# Reading the interface of a three-helix minibinder on a PASTA domain

This site poses a mixed chemical problem. Its center is a greasy patch of isoleucine, methionine and proline, but lysines, an arginine and glutamates crowd around it. A binder must bury the nonpolar part without stranding charges, and must answer the charged rim with partners of the opposite sign.

The target is a PASTA domain-containing protein from Clostridia. PASTA domains are best known from bacterial penicillin-binding proteins and serine/threonine kinases.

Target sequence: MSEVLPYLEAQKDNVKEEDEKKDVEVPNIEGLTIEEAKKKLKKINLDLEIENEKDIVNTDIITRQIPKSGIKVKEGTKIMANV

Starting binder sequence: DEDLAEEFARIIAQFQEEAEAILRSPRGSKEKFRSLERIADSIAALIQVLENSPGLSEEEKEKLLDKLLRVARKVAKDLDEVEEELKEEEEEES

Folding the sequences together gives this model.
């Protein structure tokens, strides 16, 4: 097991907020259609990122998101979603 | 600045390497899934660290977050694949 995660948790204590962007909590978008997820994220100023949009339709169902729901991120953060 | 960005780039590369090693390991699908979930948690933590780092320029943050997003995409695919393997194993046991 890598010790990277404990290192990253310790670094959070040393980070200072110098940015005017607000923190937002990542919502749960798993189980939503792409259309629903885009609307939900737009309301809180987050972006949805989906790989290979060429074969994807708005009714496809999101199976996985990263970061997971509950994580606080800055407005404008891209949320990765798989379908 | 530049040295810090390189350190984060190495951490991002480690996430990808670890995910690949987990998939190749002889572990059962349940343990693989849990290990990949820890990598996904590490990715989420690094997003927060990168977004709030005073030592990185906005250009450096954007480049690193783009790299991290690509790794996140791969890990998410790996999680979905391993989860499907778990479902098949559970069905065979019933």
């Amino acid at each position: 097991m890598s010790e990277v995660l404990p290192y990253l948790e310790a670094q959070k204590d040393n980070v200072k907020e110098e940015d005017e962007k607000k923190d937002v909590e990542v919502p749960n978008i798993e189980g939503l259609t792409i259309e629903e997820a885009k609307k939900k994220l737009k309301k809180i100023n987050l972006d949805l990122e989906i790989e290979n949009e060429k074969d994807i339709v708005n009714t496809d169902i999101i199976t996985r998101q990263i970061p997971k729901s509950g994580i606080k991120v800055k407005e404008g953060t891209k949320i990765m979603a798989n379908v | 600045d530049e040295d810090l960005a390189e350190e984060f780039a190495r951490i991002i590369a480690q996430f990808q390497e670890e995910a690949e090693a987990i998939l190749r390991s002889p572990r059962g699908s349940k343990e693989k899934f849990r290990s990949l979930e820890r990598i996904a948690d590490s990715i989420a933590a690094l997003i927060q660290v990168l977004e709030n780092s005073p030592g990185l320029s906005e250009e450096e943050k954007e480049k690193l977050l783009d790299k991290l997003l690509r790794v996140a995409r791969k890990v998410a695919k790996d999680l979905d694949e391993v989860e499907e393997e778990l479902k098949e194993e559970e069905e065979e046991e019933s």

The structures here are computed, and so is every effect on binding: each comes from a modelled score, not from a measurement.

The starting design is a 94-residue bundle of three helices, and it is the first parent. Its helices 2 and 3 supply the modelled contacts. Helix 2 lies over the target's Ile66, Pro67 and Ile71, while helix 3 runs past the target's Arg64, Met80 and Lys78. Each mutant below carries one swap and is compared with the current parent.

## Helix 1, at the edge of the site

The first mutant has lysine in place of Glu18, on the binder's helix 1. It is far inferior to the parent by the score, so Glu18 stays. Glu18 makes no steady contact with the target in the parent, and the mutant has no reliably predicted placement on the target. The swap reverses a charge, but the contacts don't show why that should cost so much.

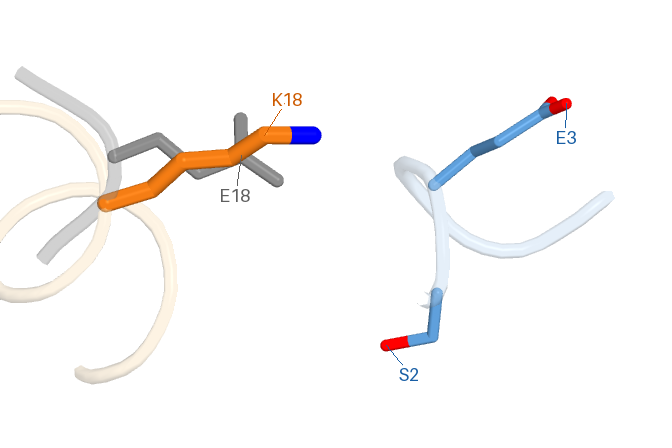
Lysine in place of Glu18, with the old side chain in gray, the new one in orange and the target's Ser2 and Glu3 in blue. Here and below, any dashes link polar atoms that lie close in one sampled model; the text follows the consensus of the predictions, so the two can differ.

## Helix 2, by the target's Pro67, Lys74 and first helix

Next comes asparagine in place of Glu51. By the score this mutant is far inferior, and the parent is unchanged. In the parent, Glu51 hydrogen-bonds to the target's Thr77 and to the backbone of its Lys74, and also lies against the Lys74 side chain. The mutant's pose is too uncertain to read. Asparagine is shorter and has no charge, so it is probably a poorer partner for a lysine-rich edge.

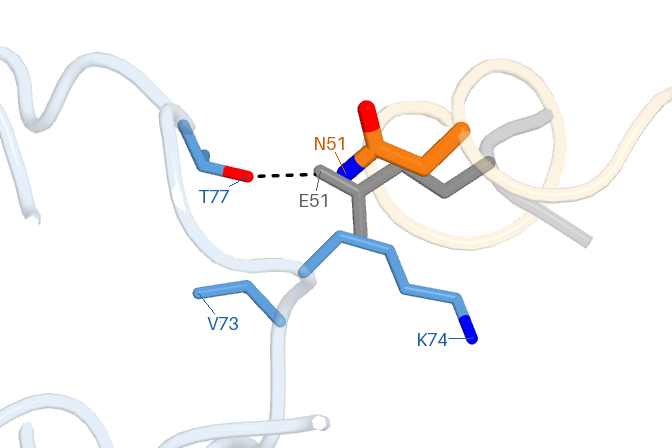
Asparagine in place of Glu51, shown with the target's Val73, Lys74 and Thr77.

Another mutant has alanine in place of Ser42. The score puts it level with the parent, which is kept. Ser42 has no steady target contact, and Ala42 only grazes the target's Leu5 and Leu8. Elsewhere, the binder's Arg73 loses its salt bridge with the target's Glu49. A small side chain replaces another small one at a lightly used position, which may be why little changes.

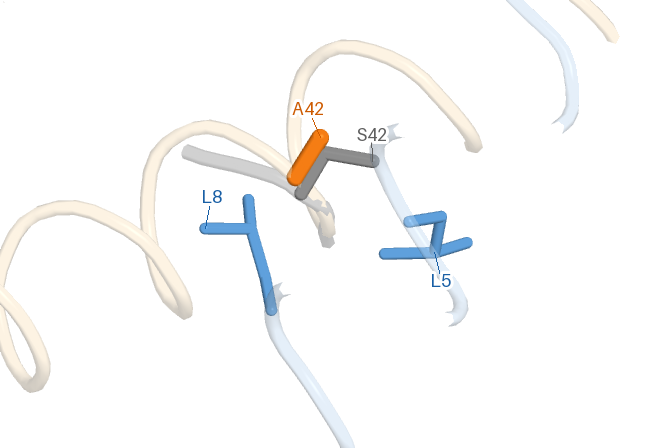
Alanine in place of Ser42, shown with the target's Leu5 and Leu8.

At Ala45, also on helix 2, the swap is to glycine. The mutant is inferior by the score, and alanine remains. Neither residue makes a steady contact with the target, so the contacts don't explain the loss. Glycine is more flexible than alanine and favors a helix less, so the cost may lie within the binder itself.

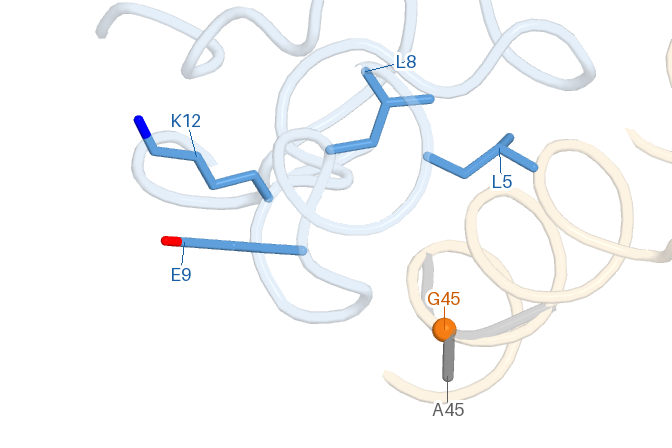
Glycine in place of Ala45, shown with the target's Leu5, Leu8, Glu9 and Lys12.

The following mutant carries phenylalanine in place of Ile47. It scores as far inferior, and the parent keeps its isoleucine. Ile47 sits against the target's Pro67. With phenylalanine, the model no longer settles on a trustworthy pose. Both side chains are nonpolar, so the likelier problem is size: the aromatic ring may be too bulky for the space.

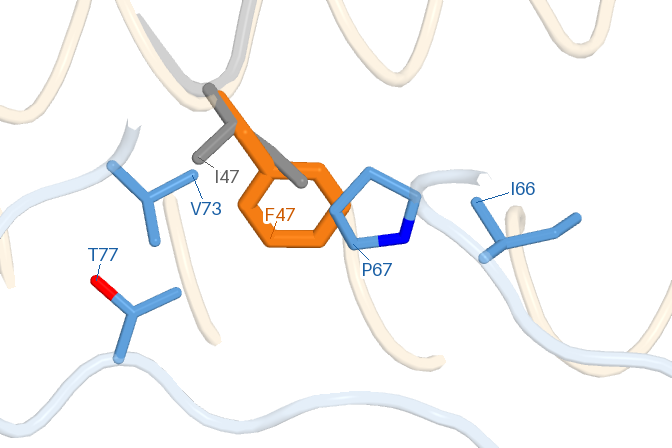
Phenylalanine in place of Ile47, with the mutant laid onto the earlier design's pose beside the target's Ile66, Pro67, Val73 and Thr77.

## Helix 3, across the target's Arg64, Ile66 and Met80

On helix 3, one mutant has asparagine in place of Ala76. It is inferior to the parent by the score and is not carried forward. Ala76 rests on the target's Arg64 and Met80. Asn76 keeps Arg64, gives up Met80, and reaches the target's Ile66 and Asn82, with a hydrogen bond to Asn82. In exchange, the binder's Asp80 loses its own hydrogen bond to Asn82, and Ala72 loses Ile66. A polar side chain probably suits this partly greasy surface poorly.

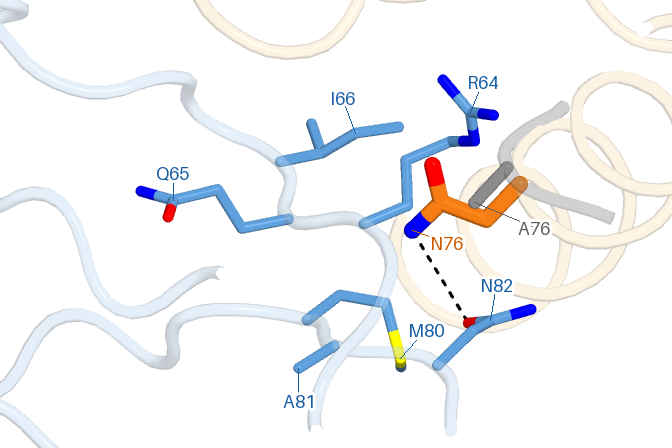
Asparagine in place of Ala76, shown with the target's Arg64, Gln65, Ile66, Met80, Ala81 and Asn82.

The same position is then given tryptophan in place of Ala76. This mutant is far inferior by the score, and alanine stays in the parent. No dependable pose comes out of the prediction, so there are no new contacts to compare with alanine's. Tryptophan is nonpolar enough for the patch but very much larger than alanine, and crowding is the simplest inference.

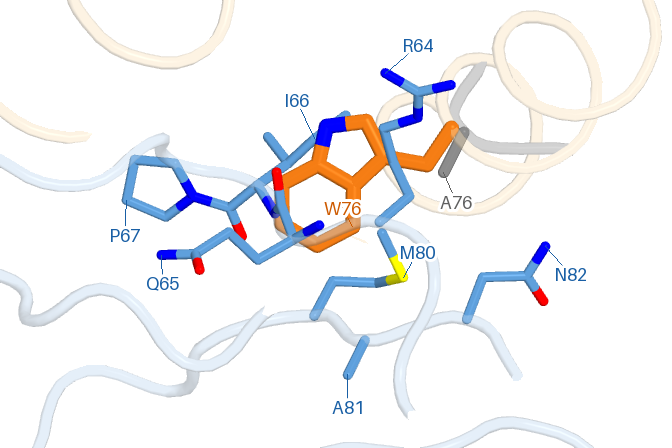
Tryptophan in place of Ala76, with the mutant laid onto the earlier design's pose beside the target's Arg64, Gln65, Ile66, Pro67, Met80, Ala81 and Asn82.

One step back along helix 3, a mutant has leucine in place of Arg73. It is superior by the score and becomes the new parent. Arg73 forms salt bridges with the target's Glu49 and Glu51 and lies along Glu51 and Met80. Leu73 gives up both salt bridges but keeps the packing. The binder's Val75 now reaches the target's Ile66, while Asp66 loses its salt bridge with Lys78. A mid-sized nonpolar side chain may simply be a better neighbor for Met80 than a charged one.

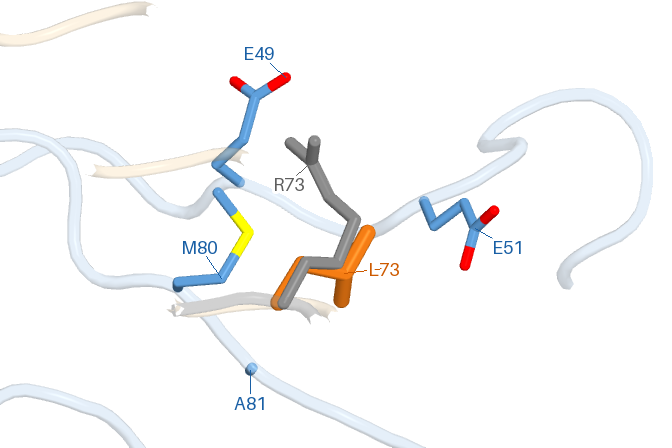
Leucine in place of Arg73, shown with the target's Glu49, Glu51, Met80 and Ala81.

With Leu73 in the parent, the next mutant has arginine in place of Val75. The score makes it far inferior, and valine is retained. Val75 packs against the target's Ile66; Arg75 finds no steady partner. The whole pose shifts as well. The binder's Asp66 and Arg70 gain salt bridges with the target's Lys78 and Glu51, but Asp66 also comes near Glu49, which has the same charge, and helix 2 loses contacts with Ile66, Pro67 and Lys68. A long, charged side chain is probably a poor match for isoleucine.

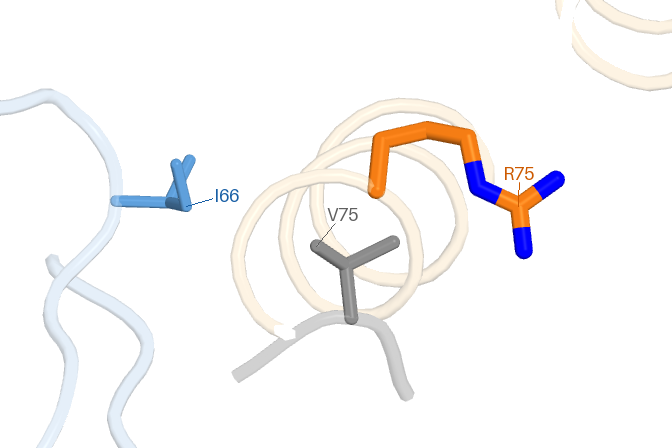
Arginine in place of Val75, shown with the target's Ile66.

## Helix 2, from the target's Arg64 to Lys72

Back on helix 2, a mutant has glutamate in place of Phe33. By the score it is inferior, and the parent does not change. Phe33 packs on the target's Arg64, whereas Glu33 makes no steady contact. Glutamate has the right charge to pair with arginine, yet no such pair appears in the model. The loss of the large aromatic surface is the likelier cost.

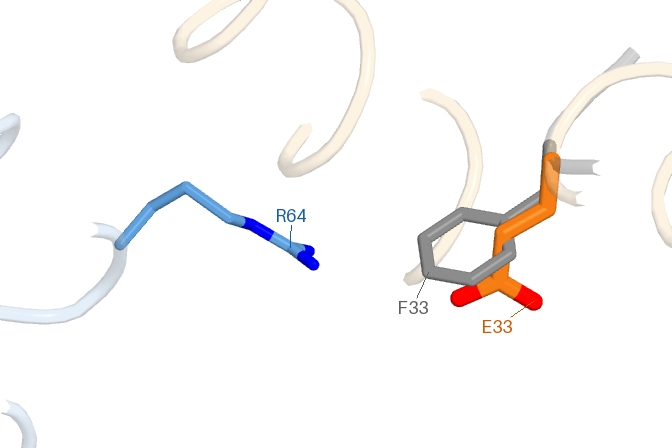
Glutamate in place of Phe33, shown with the target's Arg64.

Glutamine in place of Asp41 is the next swap. The mutant turns out far inferior by the score, so aspartate remains. Asp41 forms a salt bridge with the target's Lys68. Glutamine is polar but neutral and cannot form one. The mutant's placement is too poorly defined to show what replaces it, but the missing negative charge is a reasonable explanation.

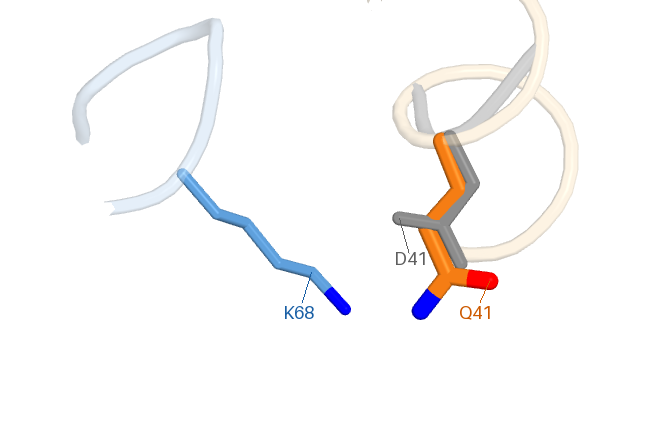
Glutamine in place of Asp41, with the mutant laid onto the earlier design's pose beside the target's Lys68.

Its neighbor is tested with lysine in place of Ala40. This mutant, too, is far inferior by the score, and the parent stands. Ala40 packs on the target's Ile66, and Lys40 has no steady contact. The pose moves, and the binder loses the Asp41 salt bridge with Lys68 along with the packing of Ala44 and Ile47 on Pro67. New salt bridges from Asp66 and Arg70 don't make up for this in the score. Lysine adds both length and a positive charge close to the target's own Lys68, and either could be to blame.

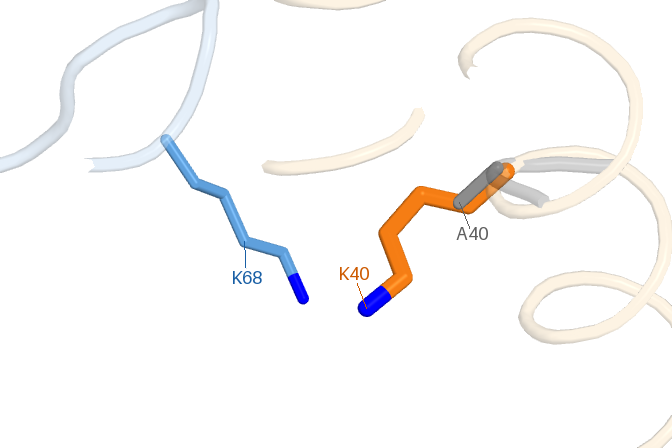
Lysine in place of Ala40, with the old binder laid onto the new pose beside the target's Lys68.

Farther along the helix, a mutant has leucine in place of Gln48. It falls far inferior by the score, and glutamine is kept. Gln48 packs on the target's Ile71 and hydrogen-bonds to the backbone of Lys72. Leu48 packs on Val73 instead and has no means of making that hydrogen bond with its side chain. Losing the bond is the probable reason, even though greasy neighbors are close by.

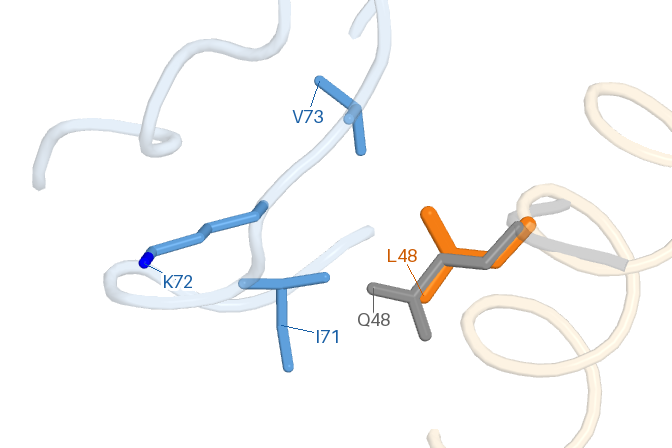
Leucine in place of Gln48, shown with the target's Ile71, Lys72 and Val73.

## Helix 3, from the target's Arg64 to Lys78

Toward the far end of helix 3, a mutant has tyrosine in place of Asp80. The score rates it far inferior, and aspartate stays. Asp80 forms a salt bridge with the target's Arg64 and hydrogen bonds to Thr63 and Asn82. The prediction gives no firm pose for the mutant. Tyrosine is bulky and lacks the negative charge, so it probably cannot do the same work.

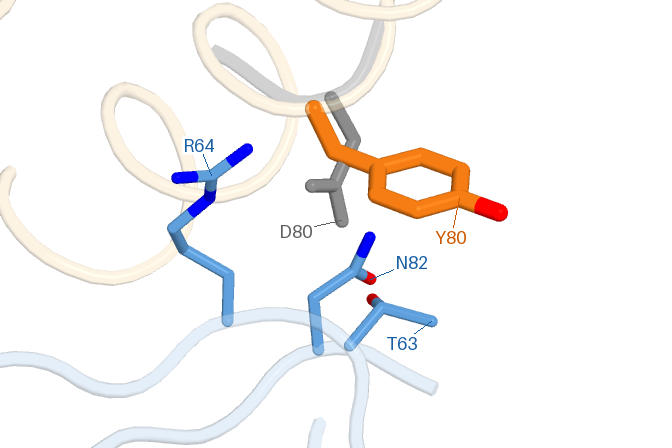
Tyrosine in place of Asp80, with the mutant laid onto the earlier design's pose beside the target's Thr63, Arg64 and Asn82.

A milder change follows: valine in place of Leu69. The mutant is superior by the score and becomes the parent, now with Leu73 and Val69. Leu69 packs on the target's Lys78; Val69 packs on Glu49 and Met80. The pose shifts, and helix 2 trades contacts: Ile47 moves from Pro67 to Met80, and the Gln48 hydrogen bond moves from the backbone of Lys72 to that of Lys74. Valine's smaller size may allow the new fit, but with gains and losses this mixed the contacts don't settle the reason.

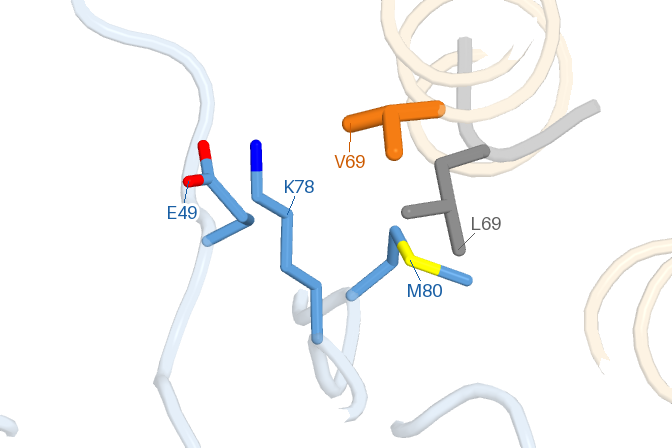
Valine in place of Leu69, shown with the target's Glu49, Lys78 and Met80.

Position 73 returns with tryptophan in place of Leu73. By the score this mutant is far inferior, and leucine is kept. Leu73 packs on the target's Ile50, Glu51 and Met80. Trp73 keeps all three, adds Glu49 and hydrogen-bonds to its backbone; the only listed loss is Val69's contact with Glu49. The contacts alone would not predict such a large drop. Strain from the much larger side chain is possible, but the model doesn't show it directly.

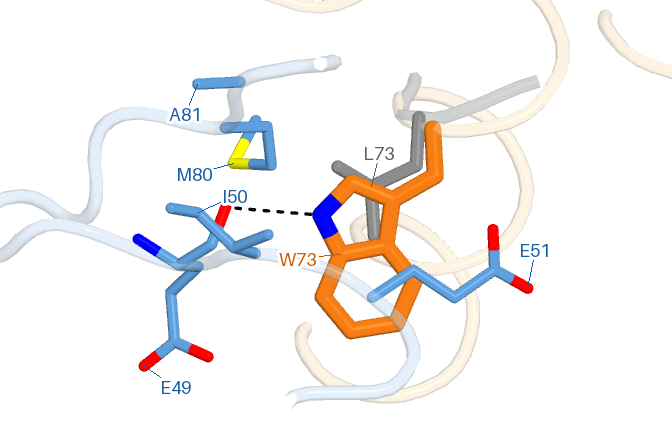
Tryptophan in place of Leu73, with the old binder laid onto the new pose beside the target's Glu49, Ile50, Glu51, Met80 and Ala81.

Position 76 is also revisited, with valine in place of Ala76. This mutant is superior by the score and replaces the parent. Ala76 packs on the target's Arg64 and Ile66, while Val76 touches those two plus Gln65, Ala81 and Asn82. The pose shifts again: the binder's Ile43 gains Ile66, Ile47 returns to Pro67, and Gln48 packs on Ile71 but loses its hydrogen bond to the backbone of Lys74. A modest increase in nonpolar surface probably fills the space better.

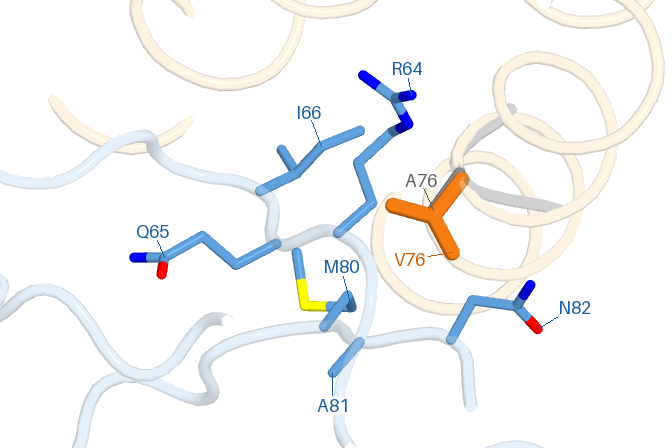
Valine in place of Ala76, with the old binder laid onto the new pose beside the target's Arg64, Gln65, Ile66, Met80, Ala81 and Asn82.

## The assembled design

The overall best is this last mutant, which combines leucine in place of Arg73, valine in place of Leu69 and valine in place of Ala76. It is far superior to the starting design by the score, and its interface is predicted with confidence.

Final binder sequence: DEDLAEEFARIIAQFQEEAEAILRSPRGSKEKFRSLERIADSIAALIQVLENSPGLSEEEKEKLLDKLVRVALKVVKDLDEVEEELKEEEEEES

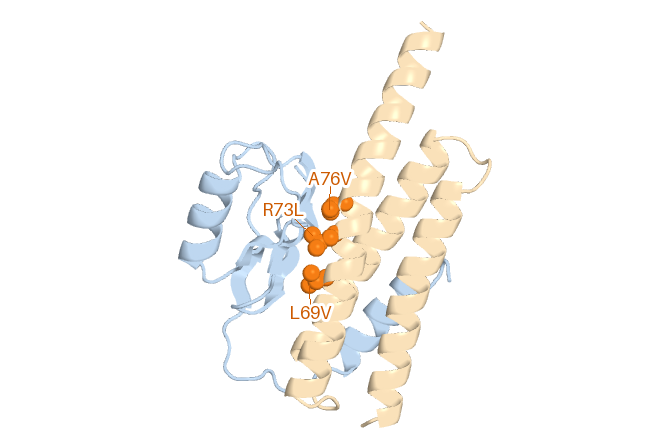
The whole final complex, with the target in pale blue, the binder in pale orange and the side chains that differ from the start as orange spheres.

## What this site wants from a binder

The predictions favor a compact, nonpolar strip on helix 3. Position 73 does best with leucine: arginine scores lower, and tryptophan much lower. Position 76 does best with valine, since asparagine and tryptophan both lose ground even to alanine, though they were tried in an earlier parent. Valine is also favored over leucine at 69, with a less certain reason because the pose moves. At 75, valine suits the target's Ile66 and arginine does not.

Helix 2 needs close-fitting nonpolar residues too. Ala40 and Ile47 face the target's Ile66 and Pro67, and the model tolerates neither lysine at 40 nor phenylalanine at 47. Phe33 is worth keeping against the target's Arg64. Ala45 is preferred to glycine, while position 42 accepts serine or alanine about equally.

Around the strip, polar residues need specific partners. Asp41 answers the target's Lys68, Asp80 answers Arg64, and Glu51 serves Lys74 and Thr77. Gln48 reaches the backbone of Lys72, which leucine cannot do. Each of these was tested with only one replacement, so the predictions support keeping them but don't show that nothing else would work. The same caution applies to Glu18, whose importance the contacts leave unexplained.

What to avoid, then, is bulk where the fit is tight, charge set against the target's isoleucine, and the loss of a polar group that already has a partner. More contacts are not a reliable guide by themselves: tryptophan at 73 gains them and still scores far lower.